Student: The target is the Ig-like C1-type domain of human immunoglobulin lambda-like polypeptide 1.

Its sequence is: PSVTLFPPSSEELQANKATLVCLMNDFYPGILTVTWKADGTPITQGVEMTTPSKQSNNKYAASSYLSLTPEQWRSRRSYSCQVMHEGSTVEKTVA

The starting minibinder is: SPLTPEEEKEARQALKQILPLLKVAPRYKGDPAKYNIFKKAIEKFYRGNKRKIRELLKKLAKSS

Backbone model:
């Protein structure tokens, strides 16, 4: 899968919110597992994920969202989105 | 033209992908490169389901 990880925007942080977005596209079959990590430690609080759905090209896409406070975002060195698909792992990290 | 049950399922699945992206994308409007990635992601689901989504929304509006 193609994986893109977005840190919180500066506008969002100024509004006292922080959302990390992990976009996953162009994968088949449409089954995968996402793990979010804070400094390498798995986290489950504040995670939402869409069910993989077909794109117009018959491959699948999904997205996952991690809601943080700006303090949580600033307090860690990095956050990662780990995507496991068909025995392969892709991980993207933002700091 | 009315939606088949399969077409309605496809439209609902596409909306389930589109709606969360629409909620988050405005947070990136100050960053055109990132904002455009959200637009393209939304388009991937909308483009192949345009008629079906339109018809589903009409159906839902009638039932309110």
């Amino acid at each position: 899968p193609s994986v893109t990880l977005f840190p919180p925007s500066s506008e969002e942080l100024q509004a006292n919110k922080a959302t990390l977005v992990c976009l996953m596209n162009d994968f088949y079959p449409g089954i995968l597992t996402v793990t979010w990590k804070a400094d390498g430690t798995p986290i489950t609080q504040g995670v939402e994920m869409t069910t993989p759905s077909k794109q117009s090209n018959n491959k699948y896409a999904a997205s996952s969202y991690l809601s943080l406070t700006p303090e949580q975002w600033r307090s860690r060195r990095s956050y990662s989105c780990q995507v496991m698909h068909e025995g392969s792992t892709v991980e993207k990290t933002v700091a | 033209s009315p939606l088949t049950p399969e077409e309605e399922k496809e439209a609902r699945q596409a909306l389930k992908q589109i709606l969360p992206l629409l909620k988050v994308a405005p947070r990136y409007k100050g960053d055109p490169a990132k904002y455009n990635i959200f637009k393209k992601a939304i388009e991937k689901f909308y483009r192949g389901n345009k008629r079906k989504i339109r018809e589903l929304l009409k159906k839902l509006a009638k039932s309110s």

Tutor: All structures and binding outcomes here are computational estimates, and none has been measured.

Student: What happens with Leu21→Trp and Arg27→Ser, in the binder's first helix?

Tutor: The starting binder has no reliable placement on the target, so its residues have no known partners. This pair is predicted to probably weaken binding. The new design cannot be placed reliably either, and the start remains the incumbent, our best design so far.

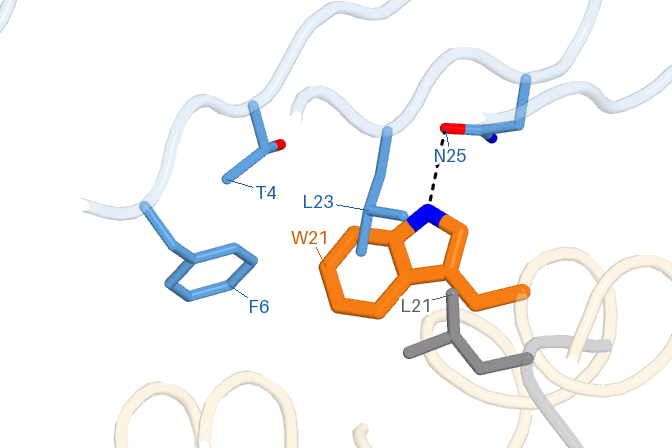
Leu21→Trp is shown with the binders overlaid, the old side chain gray, the new one orange, and target Thr4, Phe6, Leu23 and Asn25 blue. Each close-up shows one of several predicted models, with close polar atoms joined by dashes; the text goes by what most predictions agree on, which may be fewer bonds.

Student: How about Gln13→His and Arg27→Lys in that helix, with Lys29→His in the following loop?

Tutor: Together they are predicted to weaken binding. Lysine preserves the positive charge at position 27, but without a dependable pose, no contact explains the loss.

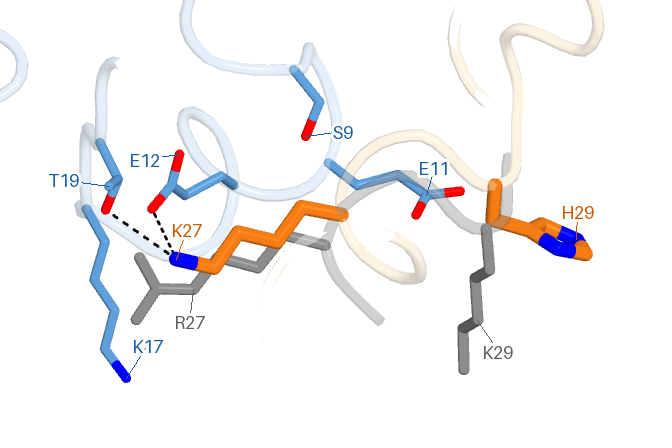
Arg27→Lys and Lys29→His appear with target Ser9, Glu11, Glu12 and Lys17.

Student: And Lys34→Tyr, Phe38→Glu and Lys44→Met, in the second helix?

Tutor: Binding is predicted to weaken. These substitutions make the helix less positive and move its aromatic bulk around, though the uncertain pose leaves open which change matters.

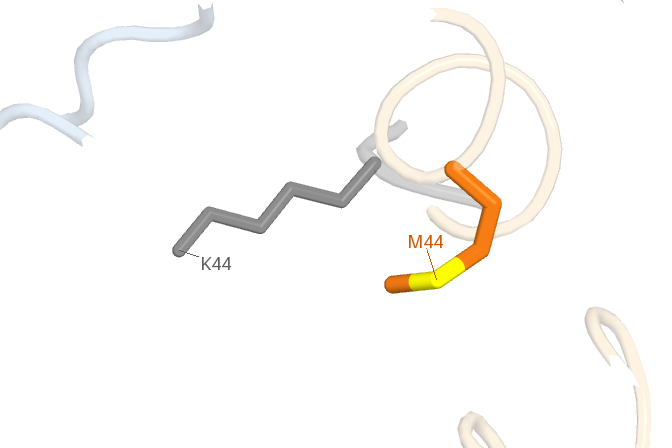
Lys44→Met is shown in overlay, with no target residue close enough to draw.

Student: What about Gln17→Leu and Lys44→Asn, one in each helix?

Tutor: The prediction is weaker binding, again with no settled pose. Leucine cannot form the hydrogen bonds of glutamine's side chain, and asparagine lacks lysine's charge and reach, so either might contribute.

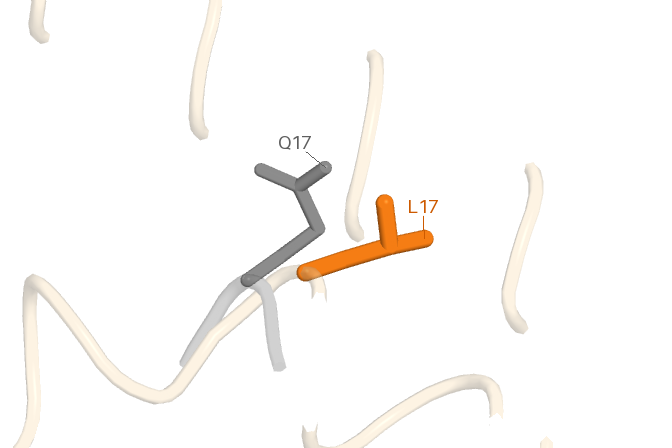
The overlaid binders show Gln17→Leu, without any target residue nearby.

Student: Suppose the first helix takes Gln17→Ser and Pro20→Ile.

Tutor: That probably weakens predicted binding. Replacing proline often makes a helix more regular, but this design shows no net benefit, and its placement stays unresolved.

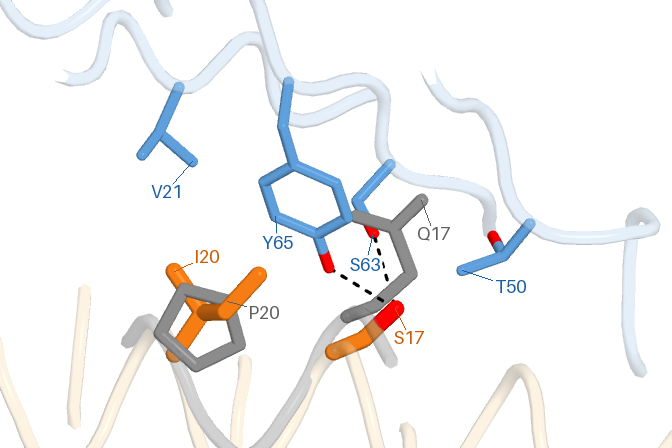
Gln17→Ser and Pro20→Ile are overlaid near target Val21, Thr50, Ser63 and Tyr65.

Student: What does Phe38→Tyr do alone, in the second helix?

Tutor: It is predicted to weaken binding. Only a hydroxyl is added, so this position may prefer a nonpolar ring, although there are no trustworthy contacts to confirm that.

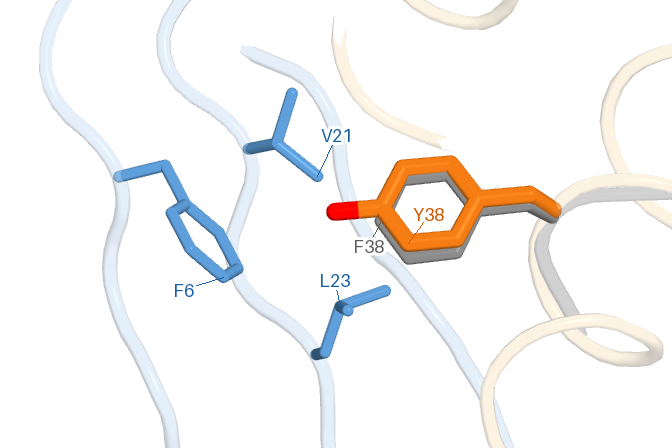
An overlay shows Phe38→Tyr beside target Phe6, Val21 and Leu23.

Student: Take Lys16→His in the first helix, Lys29→Tyr in the loop and Phe45→Asp in the second helix.

Tutor: Weaker binding is expected. Aspartate is a poor helix former and puts a charge where a hydrophobic ring was, but that is only a possible cause among three substitutions with no clear pose.

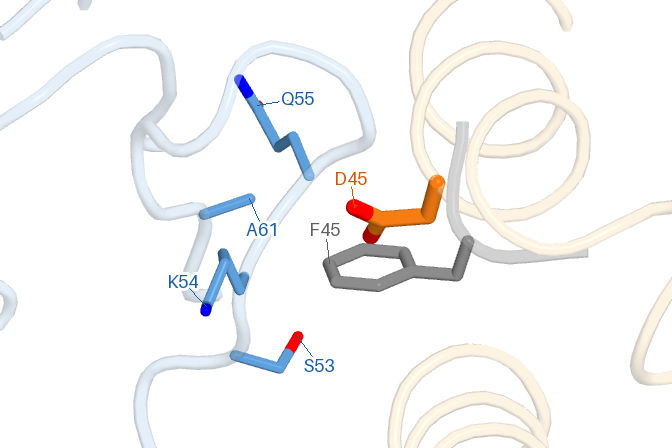
Phe45→Asp appears with target Ser53, Lys54, Gln55 and Ala61.

Student: What of Gly30→Arg in the loop and Ile37→Arg in the second helix?

Tutor: These are predicted to weaken binding. The loop loses a flexible glycine and the helix a hydrophobic side chain. Either could matter, but the interface remains undefined.

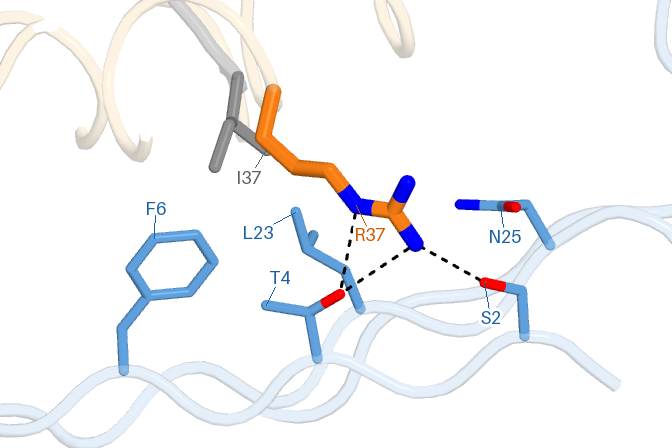
Ile37→Arg is drawn with target Thr4, Phe6, Leu23 and Asn25.

Student: And Asn36→Lys by itself, in the second helix?

Tutor: The prediction leans toward weaker binding, with some doubt. No reliable contacts show what the added charge does.

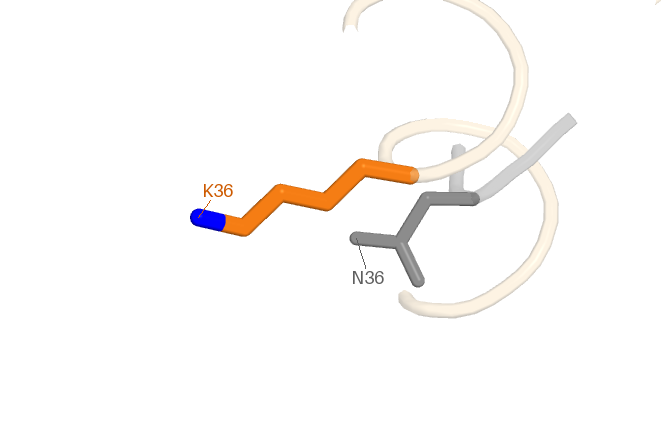
Asn36→Lys is shown with no target residue within drawing range.

Student: How does Tyr28→Asn fare, at the end of the first helix?

Tutor: It weakens binding in the prediction. Since it is the only substitution, the large aromatic side chain seems useful, whether for folding or for meeting the target. The poses are too uncertain to say which.

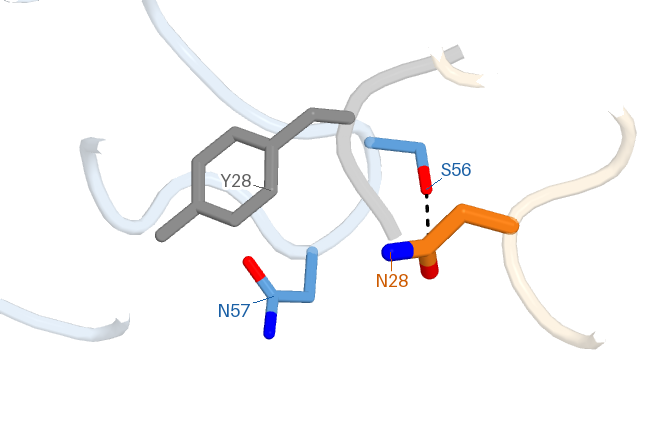
Tyr28→Asn is seen in overlay with target Ser56 and Asn57.

Student: What about Pro26→His, nearby in the same helix?

Tutor: Predicted binding is essentially unchanged, and the placement is still unclear. The starting sequence stays the incumbent.

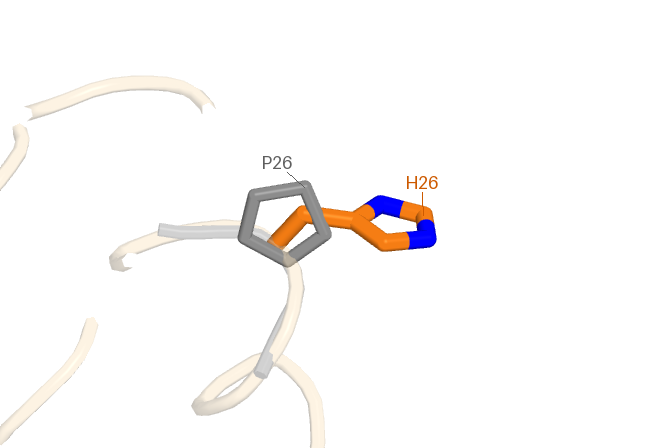
Pro26→His appears without a target residue near enough to include.

Student: And its neighbour, Arg27→Tyr?

Tutor: This is predicted to strengthen binding greatly, and the design becomes the incumbent. The binder now takes a well-defined pose. Its Tyr27 makes a backbone hydrogen bond with target Ser9, lies against target Glu11 and Glu12, and hydrogen-bonds to target Lys17. Arginine might seem the natural partner for glutamates, but the target's lysine could repel it. Tyrosine plausibly suits this mixed patch by offering a flat packing surface and an uncharged polar tip.

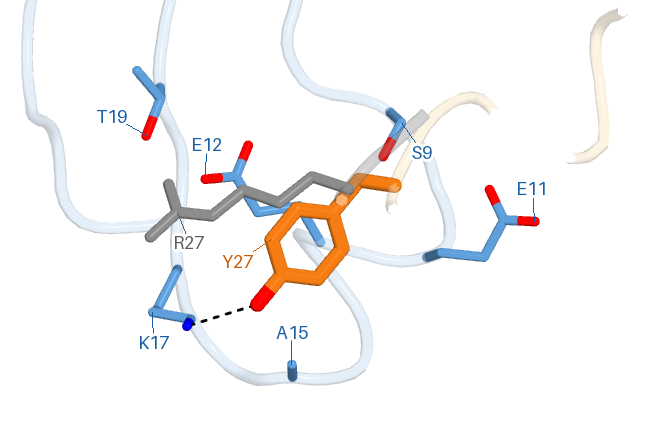
Arg27→Tyr is shown among target Ser9, Glu11, Glu12 and Lys17.

Student: From that incumbent, what follows from Lys16→Tyr and Tyr27→Arg in the first helix?

Tutor: Binder Lys16 only grazes target Thr50, while Tyr27 holds the patch just described. The pair is predicted to weaken binding sharply, and the defined pose disappears. Restoring arginine is the likely cause, since it reverses the substitution that produced the pose, though Tyr16 may contribute.

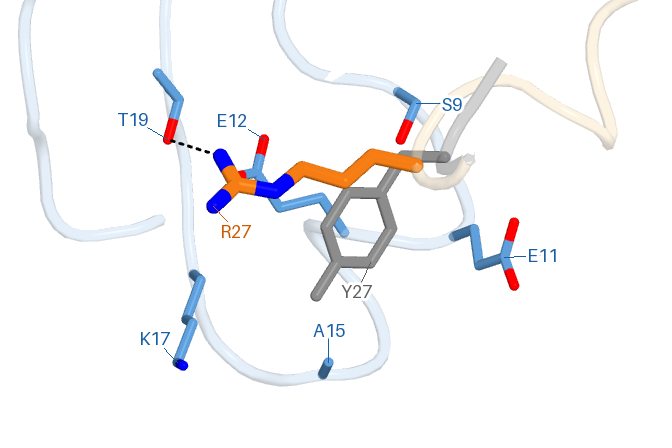
Tyr27→Arg is drawn beside target Ser9, Glu11, Glu12 and Lys17.

Student: What about Pro32→Ser, Lys34→Val and Phe45→Leu, all in the second helix?

Tutor: In the incumbent, Pro32 has no consistent target partner, Lys34 rests on target Phe6, and Phe45 lies against target Ser53 and Ala61. Binding is predicted to strengthen, so all three substitutions carry forward. Val34 still meets target Phe6, and Leu45 keeps only target Ser53. Elsewhere, binder Gln17 trades its hydrogen bond to target Thr50 for one to the backbone of target Ala62, which it also packs against. Binder Phe38 gains target Leu23, while binder Val24 loses target Thr19. Valine may be a better neighbour for an aromatic ring than charged lysine, and the smaller leucine may let the binder settle differently, but neither effect is isolated.

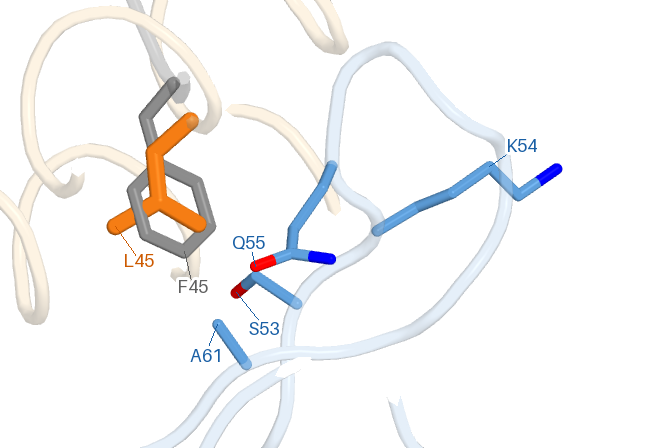
Phe45→Leu appears alongside target Ser53, Lys54, Gln55 and Ala61.

Student: How do Gln17→Glu and Tyr27→Lys compare with this incumbent?

Tutor: Binder Gln17 sits against target Thr50 and Ala62, hydrogen-bonding to the target's Ser53 and its backbone at Thr51, Ala61 and Ala62. Tyr27 still holds its patch. A large weakening of binding is predicted. Glu17 bonds instead to target Thr50 and Ser63, and Lys27 has just a salt bridge to target Glu12. Other contacts rearrange too, with binder Leu21 replacing Phe38 against target Leu23. Charged glutamate cannot donate hydrogen bonds as glutamine does, and a salt bridge may be poor compensation for tyrosine's packing.

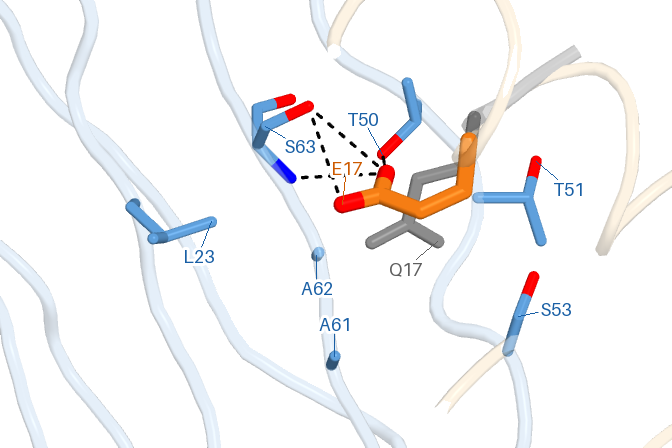
Gln17→Glu is shown with target Thr50, Ser53, Ala61, Ala62 and Ser63.

Student: And if Gln17→Leu accompanies Tyr27→Lys?

Tutor: The same glutamine and tyrosine contacts are involved. This design is predicted to bind far more weakly, and it has no dependable pose. Losing both the amide and the ring may remove anchors at separate points along the first helix.

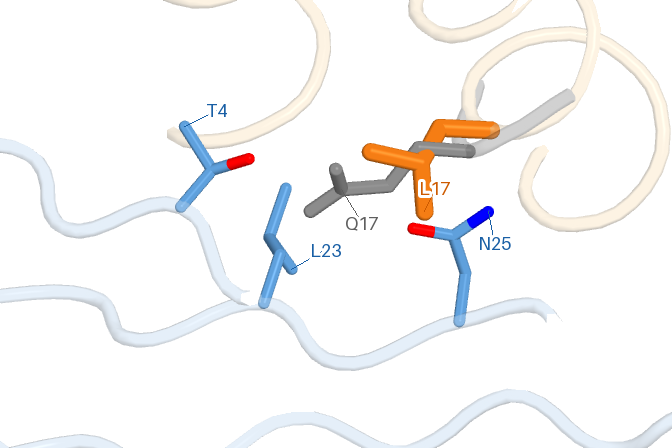
An overlay shows Gln17→Leu with target Thr4, Leu23 and Asn25.

Student: What about Pro20→Met in the first helix and Ala33→Lys in the second?

Tutor: Pro20 touches target Tyr65, and Ala33 makes no lasting target contact. The pair is predicted to strengthen binding and joins the incumbent. Met20 keeps target Tyr65 and also reaches target Glu48, while Lys33 finds no regular partner. Binder Val24 gains target Val21, although Gln17 loses its hydrogen bonds to target Ser53 and the Thr51 backbone. Methionine's long, flexible side chain may fill the space better, and removing proline may steady the helix, but Lys33 could also play a part.

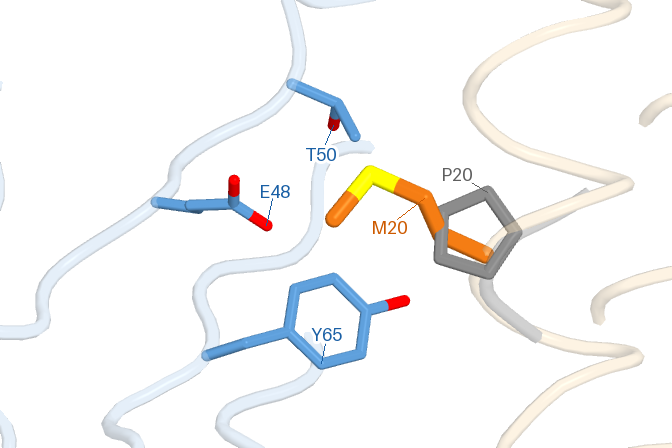
Pro20→Met is drawn with target Glu48, Thr50 and Tyr65.

Student: What happens with Gln17→Ser and Lys44→Ile?

Tutor: Gln17 now contacts target Thr50 and Ala62 and bonds to the target backbone at Ala61 and Ala62. Lys44 forms a salt bridge with target Asp26, leans on target Gln55 and shares a backbone-to-backbone hydrogen bond with target Ser56. These substitutions are predicted to weaken binding greatly. The pose shifts, putting Ser17 against target Tyr65 and Ile44 against target Gln55 and Ala61, while binder Lys16 replaces Met20 at target Glu48. Serine is probably too short for glutamine's bonds, and isoleucine cannot form a salt bridge.

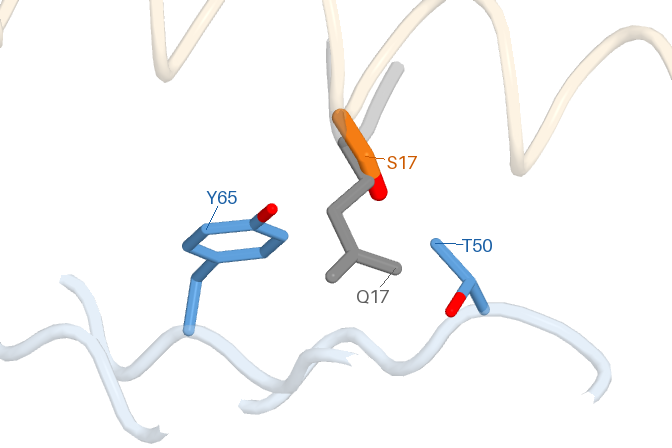
Gln17→Ser is shown in overlay near target Thr50 and Tyr65.

Student: And Gln17→Glu with Lys44→Pro, plus Ser64→Gln at the binder's tail?

Tutor: Gln17 and Lys44 start with those same partners, and Ser64 has no stable one. Predicted binding weakens drastically, and the binder can no longer be placed with confidence. Proline removes a charge and may distort the second helix, while glutamate lacks the amide donor, though their shares cannot be separated.

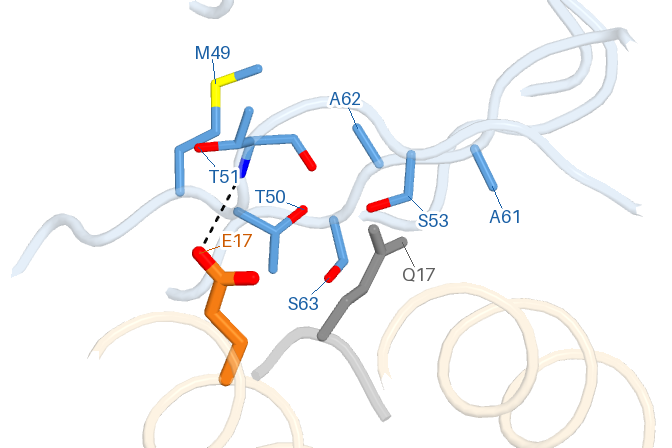
Gln17→Glu appears among target Thr50, Thr51, Ser53, Ala61 and Ala62.

Student: Which design is best overall?

Tutor: The incumbent carrying Pro20→Met, Arg27→Tyr, Pro32→Ser, Ala33→Lys, Lys34→Val and Phe45→Leu. It has a confidently modelled interface and is predicted to bind far more strongly than the start.

Its sequence is: SPLTPEEEKEARQALKQILMLLKVAPYYKGDSKVYNIFKKAIEKLYRGNKRKIRELLKKLAKSS

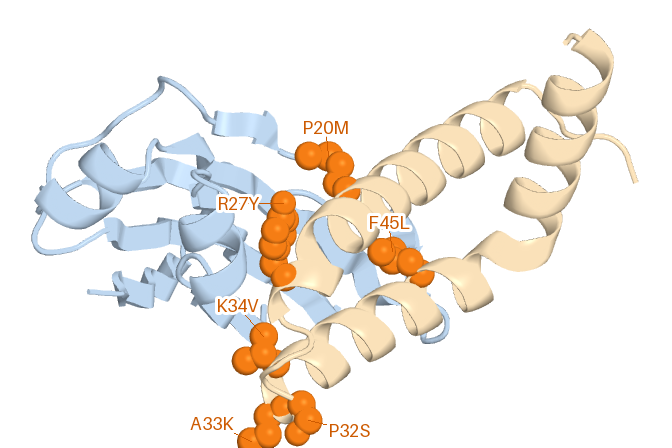
The whole complex shows the target in pale blue and the binder in pale orange, with side chains that differ from the start as orange spheres.

Student: So what does this target want from a binder?

Tutor: The predictions most clearly favor tyrosine at binder position 27, meeting target Ser9, Glu11, Glu12 and Lys17. They also favor aromatic and nonpolar side chains around target Phe6, supplied by binder Tyr28, Val34, Ile37 and Phe38, the last also reaching target Val21 and Leu23. Binder Met20 and Val24 extend that surface over target Tyr65, and Leu45 covers target Ser53.

On the polar side, they favor binder Gln17, whose amide can bond to the target backbone at Ala61 and Ala62, and a positive Lys44 opposite target Asp26. Binder Gln13 against target Thr51, and binder Asn49 bonding to the target's Lys54 backbone, complete the interface. The preferences at binder positions 17, 20, 34, 37, 44 and 45 are less certain because they come from combined substitutions, and those at 24 and 49 rest on contacts alone.

The predictions argue against arginine or lysine at position 27 despite the nearby glutamates, against shrinking Tyr28 to asparagine, and against adding a hydroxyl to Phe38. No design that replaces Gln17 or Lys44 comes out ahead, so they favor keeping both.